# Shaping a minibinder to the loops of a lactococcin 972 family bacteriocin

A surface made mostly of loops poses an awkward chemical problem. Exposed aromatic rings call for nonpolar cover, while the backbone and polar side chains beside them need hydrogen-bond partners if they are to give up water. Such is the site on this target, a lactococcin 972 family bacteriocin from Streptomyces venezuelae.

Target sequence (possibly one domain of the protein): MAAAGLGTGNAMAADAGAGTAGASPARATATSGSSLVPAGSIHYSEEYQHDGLRNHLGNFWGDTPCNSGYVITGNVLGSWVGQISSFRTWSWCQANHRSGWNGTGDASGWWGGVNNYIGNWMNDRTRSVQFR

Starting minibinder, 84 residues: SLEEEIEELRREMRRLSKEDTKEADKEFFRLLPEFSDKLREAGIPFEILHPQEVEEDENGNRYRYVYLKVGDEVLKKKDYLEKQ

Here is the predicted structure of the unmutated complex.
């Protein structure tokens, strides 16, 4: 199980240093906004601090395709906590922003494409994001 | 008391649910997590539903409804998907 101890959102690039990639559970990895999504990986989303895709916080990516029958889950980085107001999905993914860690808590619902505002319900409350 | 806090929040959320202003929208959604936490603490069943259906108001602004069901009472509020 890759990055089993890194689900809290306090770790930068949570699974990068563990040496176990592509673990059995469908997992999304969050990396800071200036980082490129690794070649060969699936780019799930861009996450932004302000509405209108302003102030890029970072990206989610992973190895499991969306529309694969799995729900893919990733925790935000600690510096993103309480910050997400807009997002954009890629790779035909839909994103479900959650108020708790590890895909728990309140949910925004499944939304794809450009989302210039996440809505007042979830704005600034996201701790994890699920993809499908 | 927890019961008194719940009733105060319920009353306020009911009032906000009926008001169709940007300020009421923001306040309703600011209070909703606190209200749900208190209901959970008190062991009172509730359900928050957010259908995927997107609608437009008279000005073309996109929103979805969010519903809060507590017992037989159902409150709803437009959650705008564009910054107002």

All structures here, and all verdicts on whether binding rises, falls or holds steady, come from computation rather than experiment. Each design is compared with the baseline, the best design up to that point. Changes are always in the binder, and target residues are identified as such.

## The loop at position 50 and the fourth strand

D25->N/H50->I/K77->R is favored by the calculation and becomes the baseline. In its loop, H50 lay against target A107 and hydrogen-bonded to its backbone, whereas I50 packs against target S108. Position 25 still only grazes target N120, and position 77 has no lasting contact. The unchanged R40 gains a salt bridge to target D106, so a small resettling of the interface may contribute, but no single change can be credited.

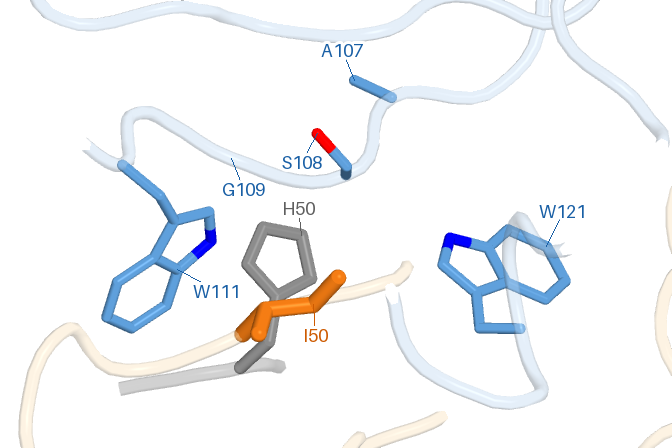
H50->I near target A107, S108 and W111, with the old side chain gray, the new one orange and the target's residues blue. These views use one predicted model apiece and draw its polar contacts as dashes; the text goes by what most predictions agree on, which may be fewer bonds.

The calculation strongly disfavors F46->H/D79->L/E82->D, which yields no reliable binding pose. D79, on the fourth strand, packed against target G119 and N120 and hydrogen-bonded to the backbone of target N120 and W121. A leucine side chain cannot accept those bonds. That makes it the likeliest cause, since F46 had no stable contact and E82 only brushed target Y117.

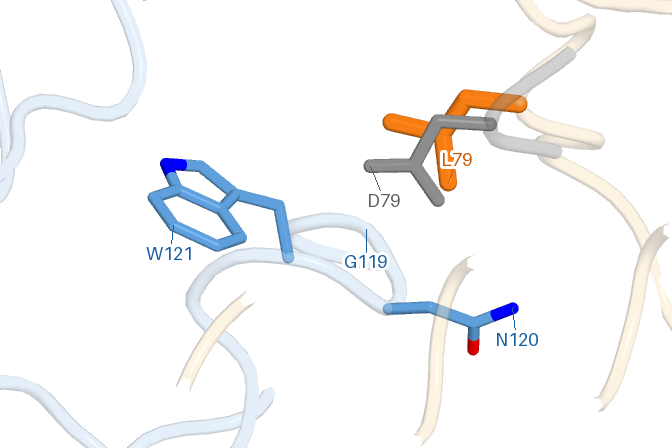
D79->L beside target G119, N120 and W121.

## The second helix and first strand

L32->M/S36->V/E47->G is heavily disfavored, and the binder can no longer be placed with confidence. L32 rested on target W121, S36 skimmed target D106 and W121, and E47 made no regular contact. Valine is a poor helix former and glycine tends to loosen a strand, so the trouble may lie in the binder's own fold.

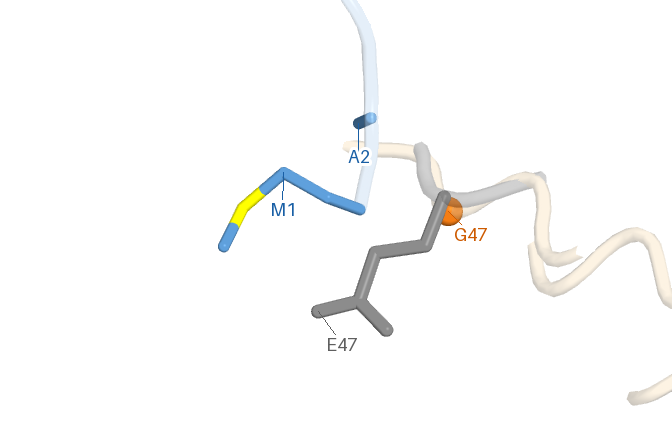
E47->G near target M1 and A2, with the variant laid onto the earlier design's pose.

N25->L/L32->M/L49->Q is also sharply disfavored, with no dependable pose. N25 lay at the edge of target N120, L32 covered target W121, and L49 had no lasting contact. This design shares methionine 32 with the previous one, but both carry other changes, so neither shows it to be the cause.

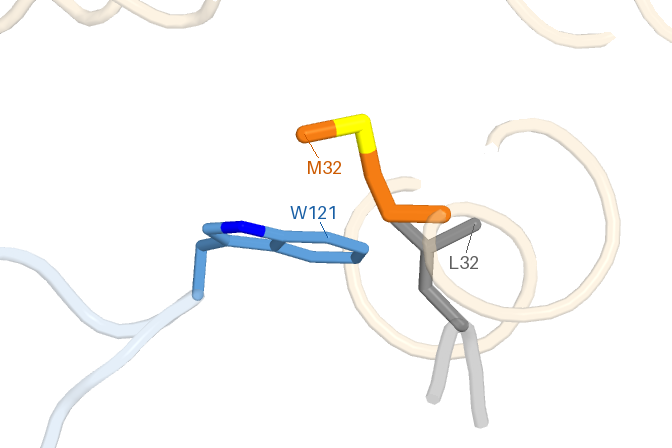
L32->M against target W121.

The calculation is essentially indifferent to F46->Y/L49->K/E82->Q, and the baseline stays. Positions 46 and 49 make no stable contact before or after, and position 82 still just brushes target Y117. These side chains seem peripheral enough to tolerate a change in polarity or charge.

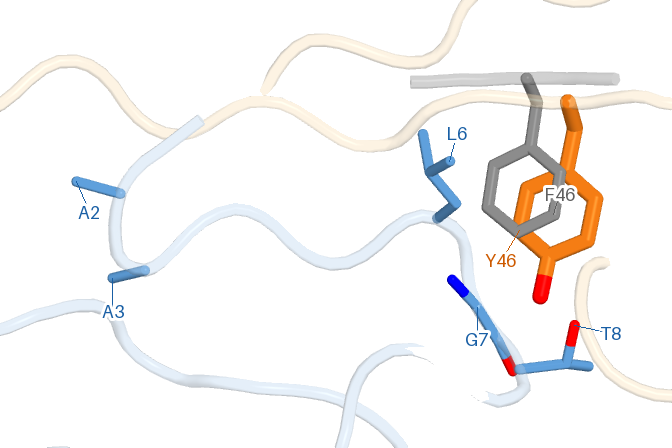
F46->Y near target A2, A3, L6, G7 and T8.

## Around the target's tryptophans

I48->Q/R64->Y/D79->A is disfavored by a wide margin and has no credible pose. Each replaced residue had a job: I48 packed on target W121, R64 lay against target W111, and D79 bonded to the target backbone. Glutamine brings a polar group to a nonpolar contact, tyrosine removes a charge suited to an aromatic face, and alanine offers no side-chain acceptor. Any of these could account for the result.

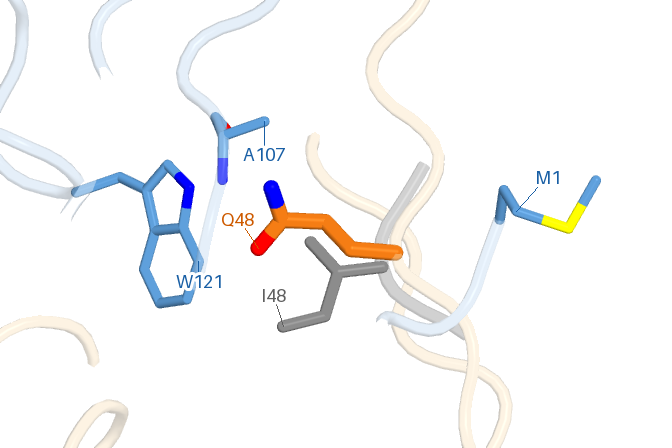
I48->Q near target A107 and W121, superimposed on the earlier design's pose.

With L32->F/R64->E/E82->Q, the calculation again strongly disfavors the design and finds no trustworthy pose. Glutamine 82 has already been tolerated, which points to the other changes. A rigid phenyl ring may not fit where L32 met target W121. Arginine can lie favorably along an electron-rich indole such as target W111, while glutamate is shorter and oppositely charged.

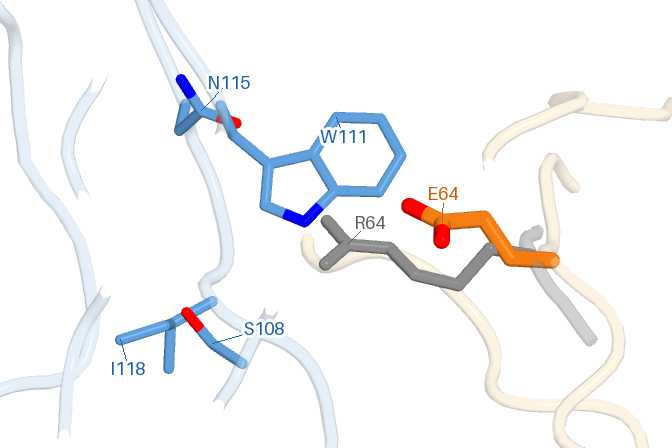
R64->E near target S108, W111, N115 and I118, shown on the earlier design's pose.

F29->Y/L49->F/D79->E is strongly disfavored, leaving the pose uncertain. F29 packed against target N120 and W121, where an added hydroxyl might be hard to accommodate, and L49 had no regular contact. Glutamate keeps the charge of D79 but adds a methylene, which could carry the carboxylate past the backbone groups of target N120 and W121.

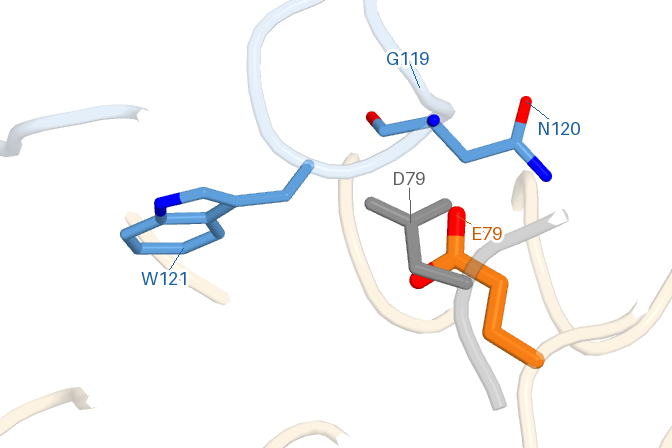
D79->E beside target G119, N120 and W121, overlaid on the earlier design's pose.

## The rim and the segment facing target Y117

S36->M/F46->R/E82->Q is neither favored nor disfavored to any real degree, so it is not kept. Like serine, M36 only skims target D106 and W121. Position 46 remains without a stable partner, and position 82 stays at the fringe of target Y117. Larger side chains apparently add little when they form no new contact.

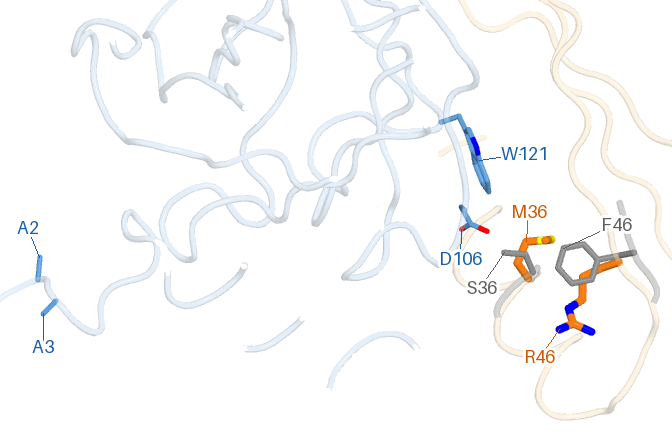
S36->M and F46->R with target A2, A3, D106 and W121.

The calculation favors K22->P/L49->I/L81->M, and this design becomes the baseline. L81 only grazed target Y117, whereas M81 forms a backbone-to-backbone hydrogen bond with it. Positions 22 and 49 have no lasting contact either way, though isoleucine suits a strand. In the new model, N25 also hydrogen-bonds to target N120, and R64 to the backbone of target I118. The gain may therefore reflect better seating of the whole binder.

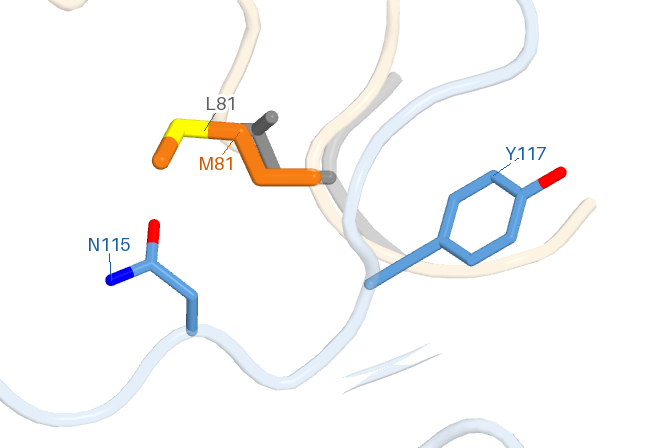
L81->M beside target N115 and Y117.

N25->H/Y80->F/M81->I is heavily disfavored by the calculation. I81 retains the backbone bond to target Y117, and F80 brushes target Y117 and G119 as tyrosine did. The visible loss is at position 25, where histidine gives up asparagine's hydrogen bond to target N120. A small amide may suit that spot better than a ring, although the other changes could also matter.

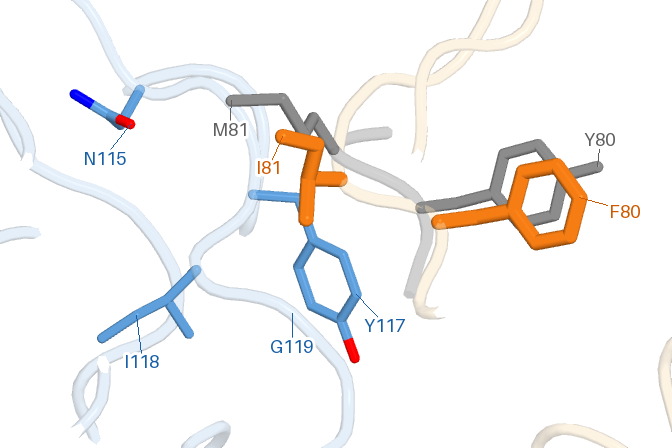
M81->I and Y80->F near target N115, Y117, I118 and G119.

## The contacts with target W110, W111 and W121

P51->D/Q52->Y/R64->E is sharply disfavored, and no convincing pose emerges. P51 only grazed target W111 but may have stiffened its own loop. Q52 packed on target W110 and bonded to its backbone, a geometry that tyrosine is unlikely to reproduce. Glutamate 64 cannot donate the hydrogen bond that arginine made to target I118, and it is a poorer partner for target W111.

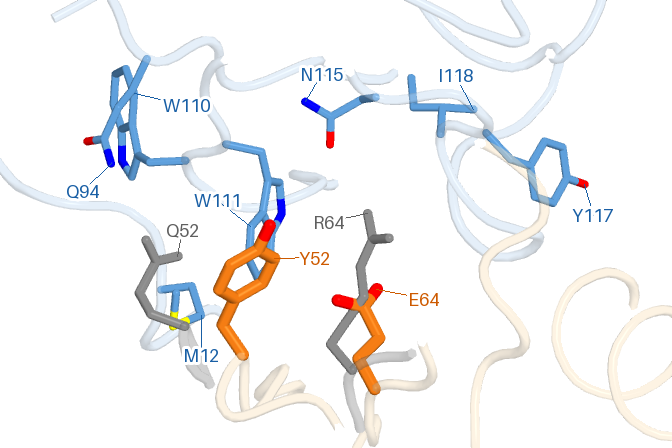
Q52->Y and R64->E near target W110, W111 and I118, placed on the earlier design's pose.

R14->E/K26->L/L32->M is favored by the calculation and is carried forward as the baseline. The contacts do not explain why: position 14 has no stable partner, position 26 still grazes target N120, and M32 packs on target W121 as leucine did. Methionine's flexible, polarizable side chain is a reasonable match for an indole. Its presence here suggests that its two earlier poor showings arose from the accompanying changes or the different baseline.

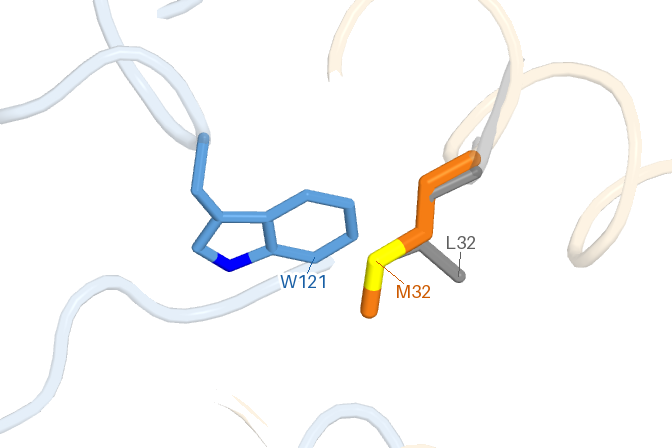
L32->M next to target W121.

## The polar contacts and the edges of the site

The calculation strongly disfavors N25->L/I50->L/D79->L and cannot settle on a pose. Leucines replace both the amide that bonded to target N120 and the carboxylate that bonded to the backbone of target N120 and W121. The branching of the side chain against target S108 also changes. Covering polar target groups without pairing them is a plausible source of the penalty.

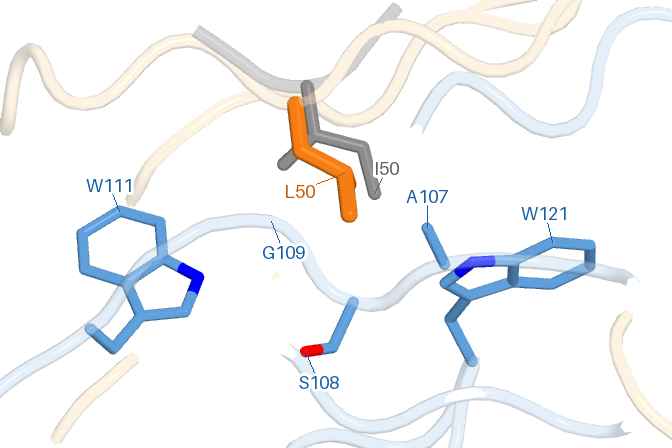
I50->L near target A107, S108, G109 and W111, laid onto the earlier design's pose.

L26->I/Y80->R/K83->E is disfavored by a large margin, with no reliable pose. L26 lightly touched target N120, and Y80 lightly touched target Y117 and G119. K83 packed against target D51 and Y117, so glutamate there would bring a negative charge close to a target aspartate. Repulsion is one possibility, and the loss of the ring at position 80 is another.

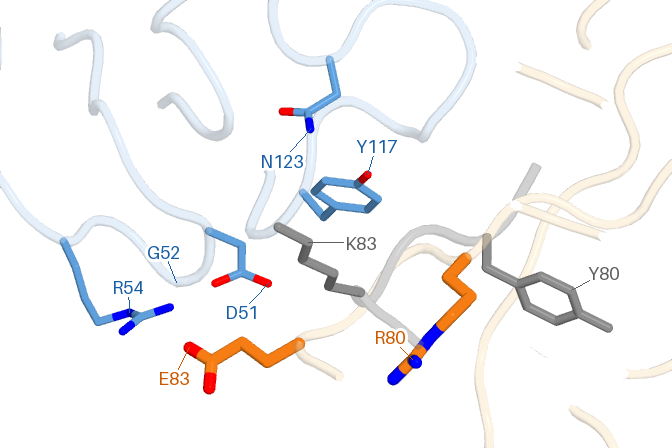
K83->E and Y80->R near target D51, R54, Y117 and N123.

I50->A/Q52->L/K83->M is likewise heavily disfavored, and its placement is uncertain. Alanine removes most of the side chain that met target S108, and leucine cannot make the bond from Q52 to the backbone of target W110. Methionine keeps roughly lysine's length but drops the positive charge beside target D51. Each change removes something that may help hold the pose.

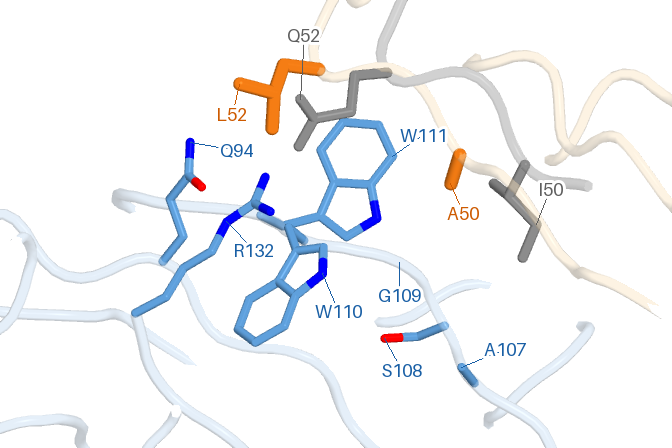
Q52->L and I50->A near target A107, S108, W110 and W111.

L26->Q/F46->I/I48->V comes out about even in the calculation, leaving the baseline in place. Q26 grazes target N120 as leucine did, and V48 still packs on target W121. F46 touches target A11 in this baseline and isoleucine loses that contact, which suggests it contributes little. Position 48 appears to tolerate a smaller side chain that remains nonpolar.

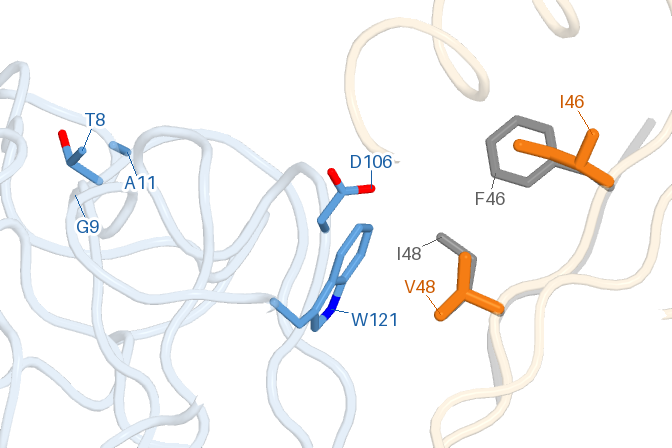
I48->V and F46->I with target A11, D106 and W121.

## The whole interface

The best design is the one reached with R14->E/K26->L/L32->M, which also carries D25->N/H50->I/K77->R and K22->P/L49->I/L81->M. The calculation favors it strongly over the start and models its interface with confidence.

Final sequence: SLEEEIEELRREMERLSKEDTPEANLEFFRLMPEFSDKLREAGIPFEIIIPQEVEEDENGNRYRYVYLKVGDEVLKRKDYMEKQ

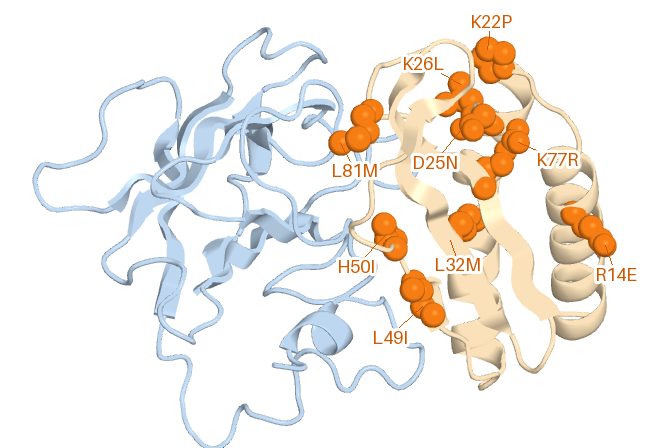
The final complex, with the target pale blue, the binder pale orange and the side chains that differ from the start as orange spheres.

Because changes were always tested in groups, the preferences at individual positions are inferences. The predictions favor nonpolar cover for target W121, supplied by binder F29, M32, P33 and an isoleucine or valine at 48. They favor V54 and the long, positive R64 against target W111, with I50 on target S108.

Around this packing, the predictions favor precisely placed polar groups: D79 for the backbone of target N120 and W121, N25 for target N120, Q52 for the backbone of target W110, and R64 for that of target I118. Lysine suits position 83, beside target D51 and Y117. Binder positions 36, 46, 49 and 82 accept some variation with little predicted effect.

The predictions argue against swapping these hydrogen-bonding side chains for nonpolar ones, reversing the charge at 64 or 83, or making position 48 polar. They also caution against altering D79 at all, since every design that does so, even with glutamate, is strongly disfavored.